# Shaping a minibinder against a bacterial NTF2 family protein

A tyrosine on one helix of the target, a bacterial nuclear transport factor 2 (NTF2) family protein, offers both an aromatic face and a hydrogen-bonding hydroxyl. Polar residues share its helix, while nearby strands supply methionines and phenylalanines.

Target sequence: MSTRCSELESIRQIIDLYIDGVRHGKVASLQQAFHPQASMFGWMGSNLFVTPIQGLYDYVASNPAPATSGEPTQFSITSIHVAGNSATVELAMDAYHAHDFYDCFQLLKIEDQWRIVSKLFHADPQTK

Starting 71-residue minibinder: DLELDLSGFTADERAFARQIARFRRSKRNGGSDEELRALKTLLQFQMGFFPDDVVERVFRAVERAELRALQ

Predicted starting complex, target first:
């Protein structure tokens, strides 16, 4: 039986898969968190990115992971909102390849499992 | 194939250099339009993490290595 508290916990676990994938360079964890047809959108400084989620997997696979480089990447969930089988999550990620990210995720519950269908981000280079 | 002299570059810059070399190699070898678009998309995303002067410096390092390999 699903409760509000159990749904929030399930969504948090999906975000934990995202965090694990990014921190440790684990594409398999990201693939468990995201829907196969998910997309990623955002601004990094003045550069606009609109890509299928495969672009994130390719980046993570081709670049050093924070857990390996020692970069002190940190994450904080700043909000979770659930409405039926839809949800939004906001996440701060500090110090990812010398950038600070603010991520907004949209999730759907599909076949009794939550999956991220959209990542909207803004990233700024760290100035210090 | 191509041996890159990447001393003096960060790990992030070295990863970028390897993808530049990969893209340029695929283009020279007649890679499919789909392959080239995917590699270009990845490069454009990686470039977003660097100032323009760093992007130029890494590109030139790859070019120098490619020219040395031709002699």
């Amino acid at each position: 039986m699903s409760t509000r508290c159990s749904e929030l916990e399930s969504i948090r676990q999906i975000i934990d898969l995202y965090i694990d994938g990014v921190r440790h360079g684990k594409v398999a964890s990201l693939q468990q968190a995201f829907h196969p047809q998910a997309s990623m959108f955002g601004w990094m400084g003045s550069n606009l990115f609109v890509t299928p989620i495969q672009g994130l997997y390719d980046y993570v696979a081709s670049n050093p992971a924070p857990a390996t480089s020692g970069e002190p990447t940190q994450f904080s969930i700043t909000s979770i909102h659930v409405a039926g089988n839809s949800a939004t999550v906001e996440l701060a990620m500090d110090a990812y390849h010398a950038h600070d990210f603010y991520d907004c995720f949209q999730l759907l519950k599909i076949e009794d499992q939550w999956r991220i269908v959209s990542k909207l981000f803004h990233a700024d280079p760290q100035t210090k | 194939d191509l041996e890159l002299d990447l001393s003096g570059f960060t790990a992030d810059e070295r990863a970028f250099a390897r993808q530049i070399a990969r893209f340029r190699r695929s283009k020279r070898n007649g890679g499919s339009d789909e392959e080239l678009r995917a590699l270009k998309t990845l490069l454009q995303f990686q470039m977003g993490f660097f100032p323009d002067d760093v992007v130029e410096r890494v590109f030139r390092a790859v070019e120098r290595a490619e020219l040395r390999a031709l002699q």

At the outset, that tyrosine, Tyr59, meets Leu42, Phe45, Gln46 and Phe49 on the binder's second helix. All structures and effects on binding described here are computed predictions, not laboratory measurements. Every swap is made in the binder, on the best design so far, called the current lead.

## Ala11→Tyr and Gln19→Lys

What do an added ring and charge do on the first helix?

The mutant scores far below the starting design. Binder Ala11 and Gln19 originally rest against target Pro64 and Ser62, respectively. The mutant cannot be placed reliably, so its contacts offer no explanation.

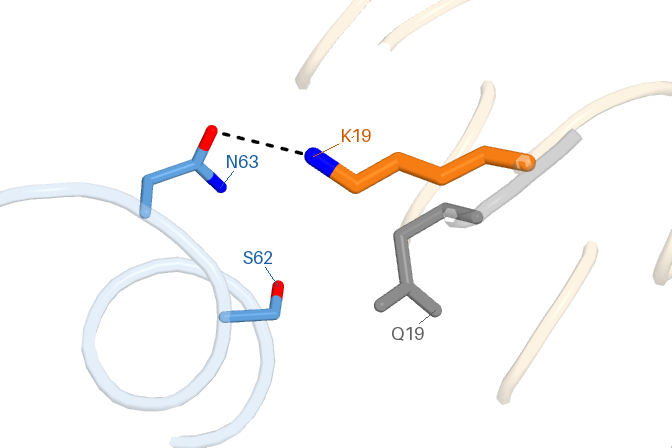
Gln19→Lys beside target Ser62 and Asn63, with the old side chain gray, the new one orange and target residues blue. Dashes in these pictures mark polar contacts in a single prediction; the text goes by what most predictions agree on, which may be fewer bonds.

## Ala11→Pro, Leu42→Phe and Phe49→His

How does the binder fare with different rings on both helices?

It scores far below the starting design, with no dependable binding position. Binder Phe49 had nestled among target Met44, Tyr59, His97, His99 and Phe101. A smaller, more polar histidine may suit that pocket poorly, though the accompanying swaps could also be responsible.

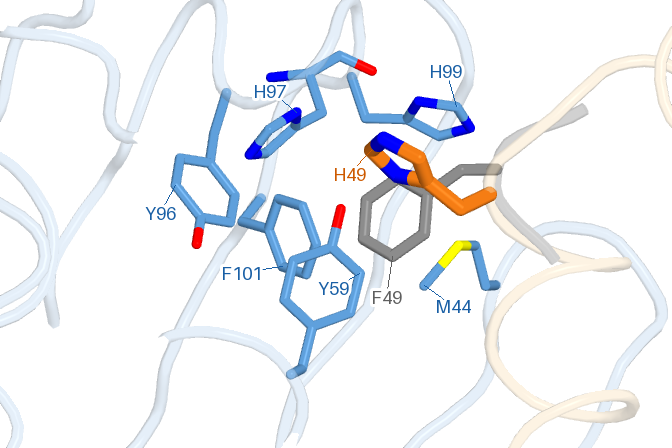
Phe49→His, overlaid on the earlier pose, among target Met44, Tyr59, His97 and Phe101.

## Asp12→His, Ala38→Arg and Gln46→Glu

What happens when the binder's charges are rearranged?

This mutant scores above the starting design and becomes the current lead. Where binder Ala38 had no lasting partner, Arg38 reaches target Gln54 and forms a salt bridge with Asp58. Binder His12 stays against target His97, but its hydrogen bond goes to Tyr59 instead. Glu46 preserves the hydrogen bond to target Asn63, and binder Phe49 adds contact with target Tyr96. The new charge pair plausibly helps, but its share is not isolated.

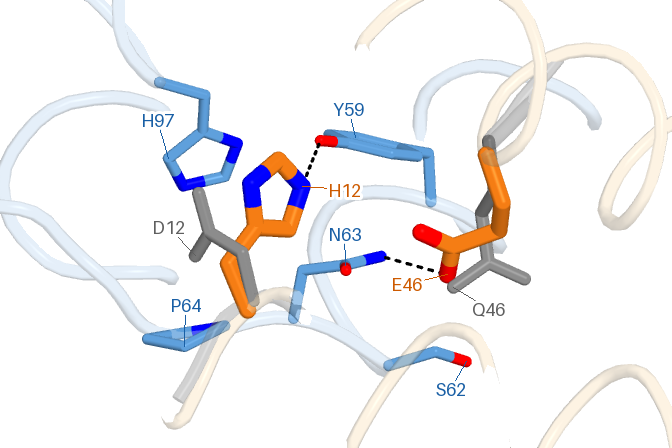
Asp12→His and Gln46→Glu with target Tyr59, Asn63 and His97.

## Arg38→His, Leu42→Phe and Glu46→Arg

What if arginine moves along the second helix and rings come in?

The result scores far below the current lead and has no trustworthy pose. The swaps replace the binder's partners for target Asp58, Tyr59 and Asn63 all at once, so losing the salt-bridging arginine is only one possible cause.

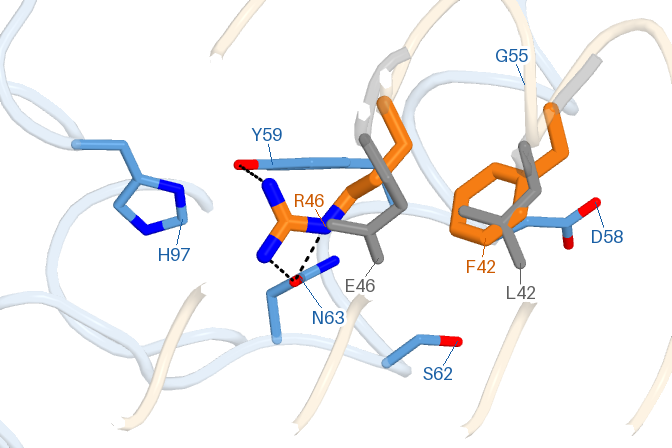
Glu46→Arg and Leu42→Phe near target Asp58, Tyr59 and Asn63.

## Glu46→Val and Gly48→Phe

How does a more hydrophobic second helix compare?

It scores below the current lead. Binder Phe48 lies against target Met44, Gly45, His99 and Ala123, where glycine only grazed the surface, and binder His12 gains target Asn63 and Pro64. Val46 still touches target Tyr59 but loses the hydrogen bond to Asn63. More packing evidently does not guarantee better predicted binding.

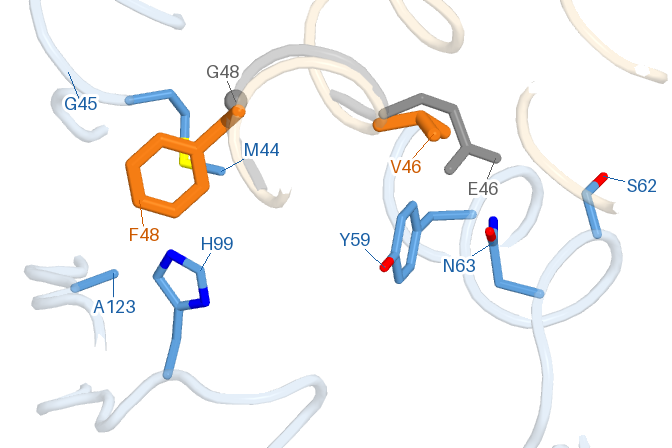
Gly48→Phe and Glu46→Val with target Met44, Tyr59, Asn63 and His99.

## Thr41→Pro and Phe45→Tyr

What comes of a proline and an extra hydroxyl in that helix?

Together they score far below the current lead. Binder Thr41 sat against target Thr51, whereas Pro41 merely brushes target Phe49. Tyr45 keeps the old ring's contacts and adds target Met44, while binder Phe49 loses target Tyr96. Proline may distort the helix, or the hydroxyl may be costly to bury among nonpolar neighbors.

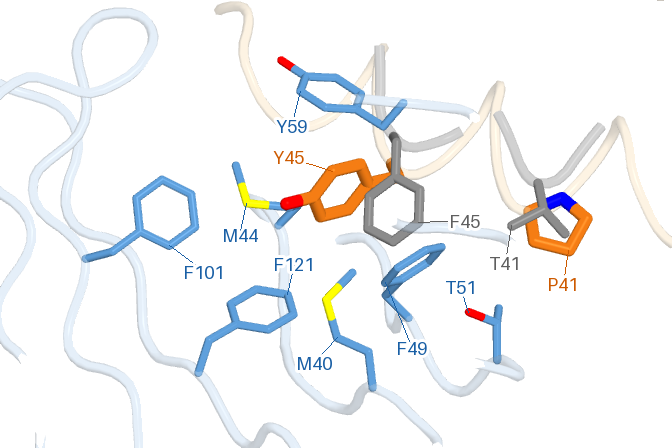
Phe45→Tyr and Thr41→Pro near target Met40, Phe49, Thr51 and Tyr59.

## Ala11→Pro, Phe45→Leu and Arg64→Ala

Does trading a ring for leucine, alongside two outlying swaps, matter?

The mutant scores about level with the current lead, which stays. Binder Leu45 retains target Met40, Phe49 and Tyr59 and exchanges Phe121 for Gly55, suggesting that this position need not be aromatic. Binder position 11 still skims target Pro64, and position 64 makes no persistent contact either way.

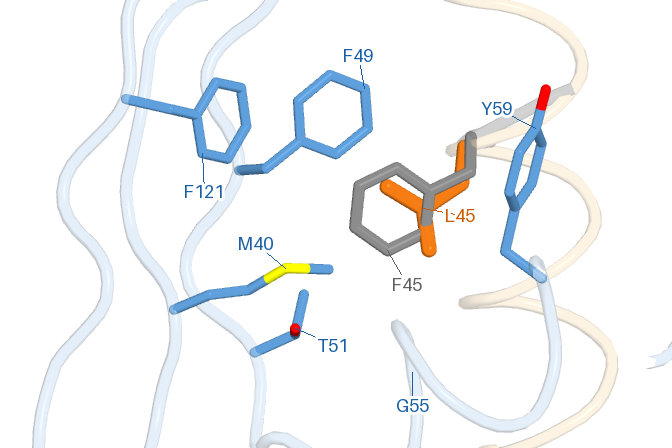
Phe45→Leu among target Met40, Phe49, Gly55, Tyr59 and Phe121.

## Ala15→Phe, Phe45→Tyr and Phe49→Leu

What follows from redistributing the aromatic side chains?

This combination scores far below the current lead, and its placement is uncertain. Phenylalanine may crowd target Asn63, where binder Ala15 fitted, and Leu49 may fill its largely aromatic pocket less well than a flat ring. Tyr45 is also a suspect.

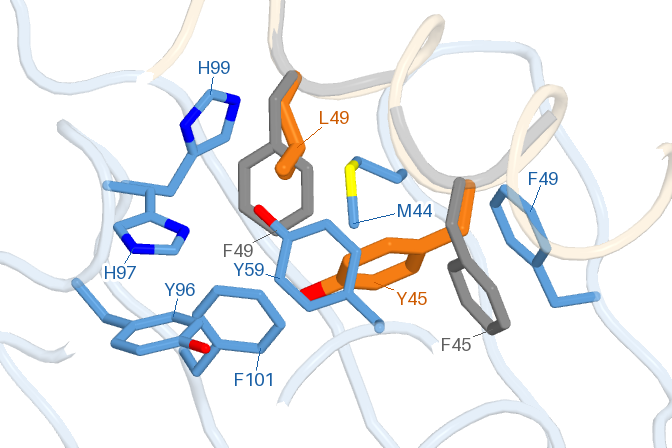
Phe49→Leu and Phe45→Tyr, overlaid on the earlier pose, with target Phe49, Tyr59, Tyr96 and Phe101.

## Gln19→Ser and Phe45→Ile

How do smaller side chains at these positions perform?

They score above the current lead, and both swaps are carried forward. Binder Ile45 keeps target Phe49 and Tyr59, gains Gly55 and gives up Met40 and Phe121. Binder Glu46 now also packs against target Asn63, while Ser19, like the glutamine, hardly reaches target Ser62. Isoleucine may let the helix settle more snugly, although neither swap is tested alone.

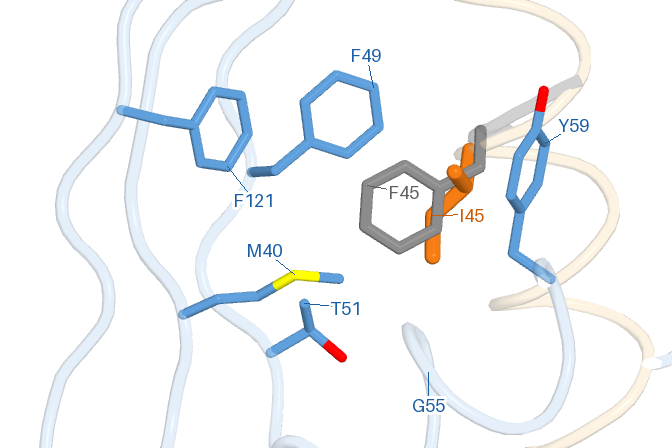
Phe45→Ile among target Met40, Phe49, Gly55 and Tyr59.

## Leu42→Tyr and Gly48→Ala

What does added bulk along the second helix bring?

The mutant scores far below the current lead. Binder Tyr42 keeps leucine's contacts with target Asp58, Tyr59 and Ser62 and adds a hydrogen bond to Ser62. Ala48 settles against target Met44, Asn47 and Phe49, but binder Glu46 loses its packing against target Asn63. These contacts do not readily explain so large a drop.

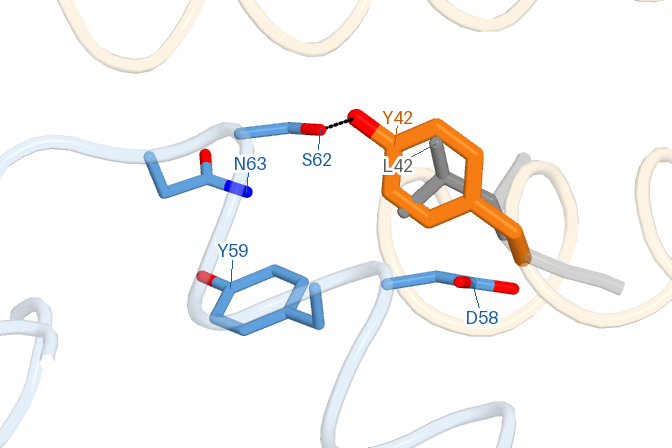
Leu42→Tyr beside target Asp58, Tyr59, Ser62 and Asn63.

## His12→Leu, Ile45→Gln and Phe49→Tyr

What if polarity leaves the first helix and enters the second?

That design scores far below the current lead, without a reliable pose. Leucine cannot reproduce the hydrogen bond from binder His12 to target Tyr59, and the other swaps bring polar groups to mostly hydrophobic sites. Any of these could contribute.

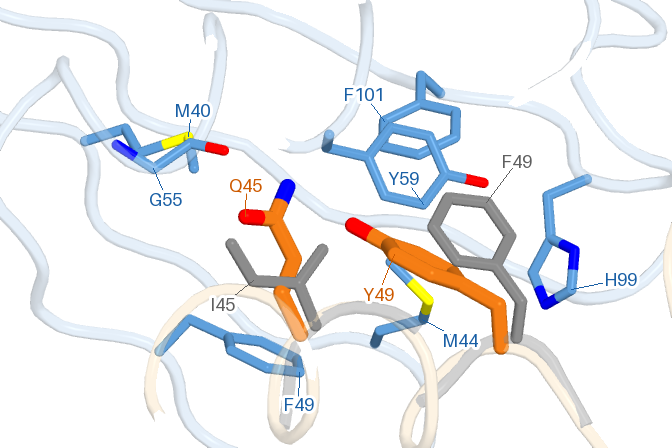
Phe49→Tyr and Ile45→Gln, overlaid on the earlier pose, with target Met44, Phe49, Tyr59 and Phe101.

## Ile45→Phe, Glu46→Gln and Gly48→Ala

Where does restoring two original residues, plus an alanine, leave the design?

It scores about the same as the current lead and is not adopted. Binder Phe45 meets target Met40, Phe49, Thr51 and Gly55, and Gln46 hydrogen-bonds to target Asn63 as glutamate does. Ala48 repeats its earlier contacts. Its tolerance here points to Tyr42 as the likelier problem in that earlier pairing.

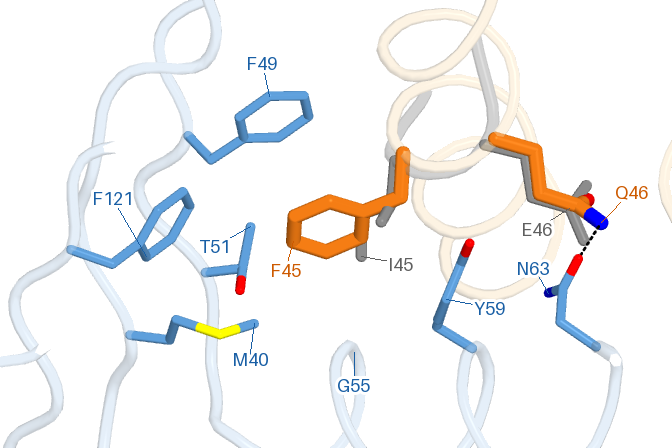
Ile45→Phe and Glu46→Gln with target Met40, Phe49, Tyr59 and Asn63.

## Ala11→Val and Phe49→Tyr

How much do two modest enlargements change?

The pair scores far below the current lead and yields no convincing placement. Binder Ala11 only grazed target Pro64, whereas binder Phe49 occupied the pocket by target Tyr59 and Phe101. The added hydroxyl is therefore the likelier cause, though unproven.

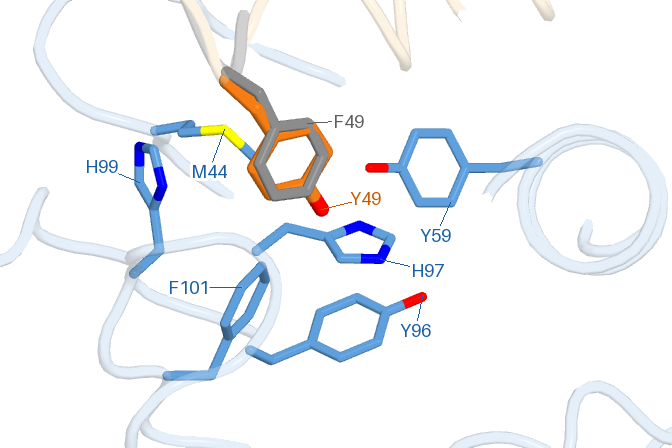
Phe49→Tyr, overlaid on the earlier pose, among target Met44, Tyr59, Tyr96 and Phe101.

## Leu42→Gly and Glu46→Tyr

What happens when one side chain disappears and its neighbor grows?

The mutant scores far below the current lead. Binder Gly42 loses leucine's hold on target Asp58, Tyr59 and Ser62. Tyr46 stays against target Tyr59 and Asn63 but hydrogen-bonds to Ser62 instead of Asn63. Lost packing, glycine's tendency to loosen helices and the redirected bond may all matter.

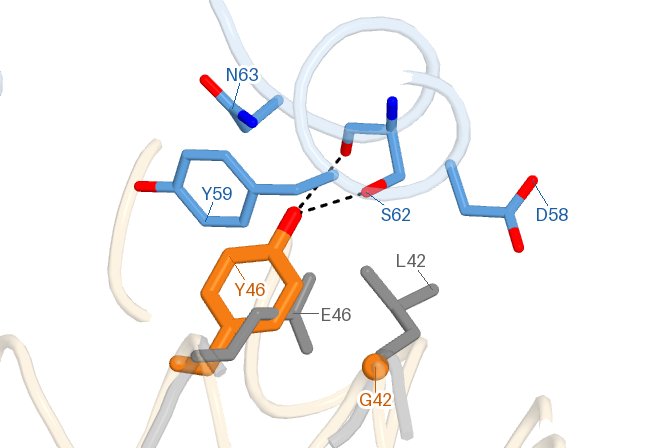
Glu46→Tyr and Leu42→Gly beside target Asp58, Tyr59, Ser62 and Asn63.

## Ala11→Leu, Arg22→Tyr and Gly48→Leu

How does a more hydrophobic rim fare?

It scores far below the current lead. The original binder residues only brushed the target, near Pro64, Ser62 and Met44, respectively. Crowding is conceivable, but without a credible pose the cause remains open.

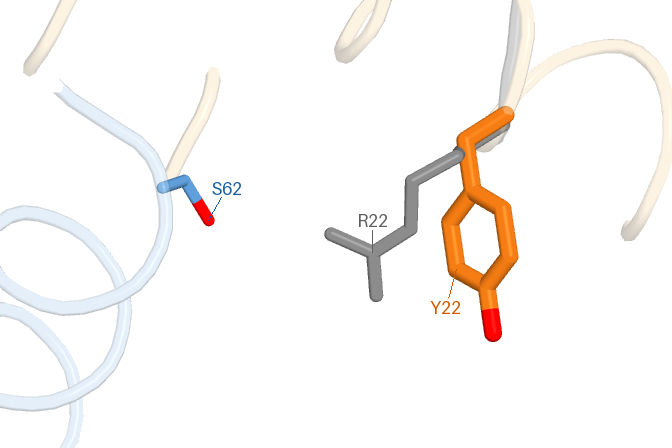
Arg22→Tyr, overlaid on the earlier pose, near target Ser62.

## Arg38→Glu and Ile45→Val

What do a charge reversal and a shorter branch do?

This mutant scores below the current lead. Binder Glu38 loses both the contact with target Gln54 and the salt bridge to Asp58, which may now repel it. Val45 keeps target Phe49 and Tyr59 but no longer reaches Gly55. Either loss could account for the decline.

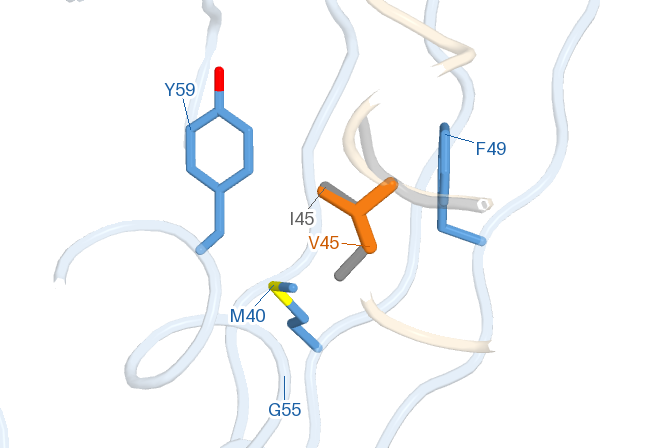
Ile45→Val among target Met40, Phe49, Gly55 and Tyr59.

## The resulting design

The best design combines Asp12→His, Ala38→Arg and Gln46→Glu with Gln19→Ser and Phe45→Ile. It scores far above the start, and its interface is predicted with confidence.

Final sequence: DLELDLSGFTAHERAFARSIARFRRSKRNGGSDEELRRLKTLLQIEMGFFPDDVVERVFRAVERAELRALQ

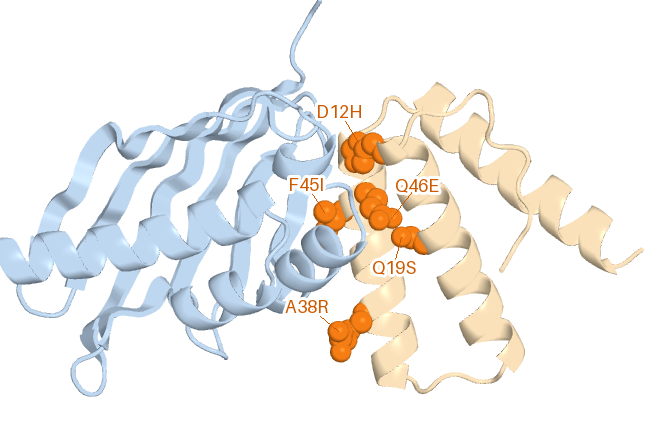
The whole final complex, with the target pale blue, the binder pale orange and side chains that differ from the start as orange spheres.

## What does this target want from a binder?

The predictions favor hydrophobic packing around target Tyr59: leucine at binder position 42, a nonpolar residue at 45 and phenylalanine at 49. Position 45 holds isoleucine in the best design, though leucine and phenylalanine also appear workable.

Around that core, they favor binder Arg38 pairing with target Asp58, binder His12 hydrogen-bonding to target Tyr59, and glutamate or glutamine at binder position 46 bonding to target Asn63. Small binder Ala15 rests against the same asparagine.

They disfavor mutants that replace binder Leu42 or Phe49, or that put a polar group at 45, proline at 41, an acid at 38 or a bulky residue at 48. Because the swaps always come in groups, each of these preferences remains an inference.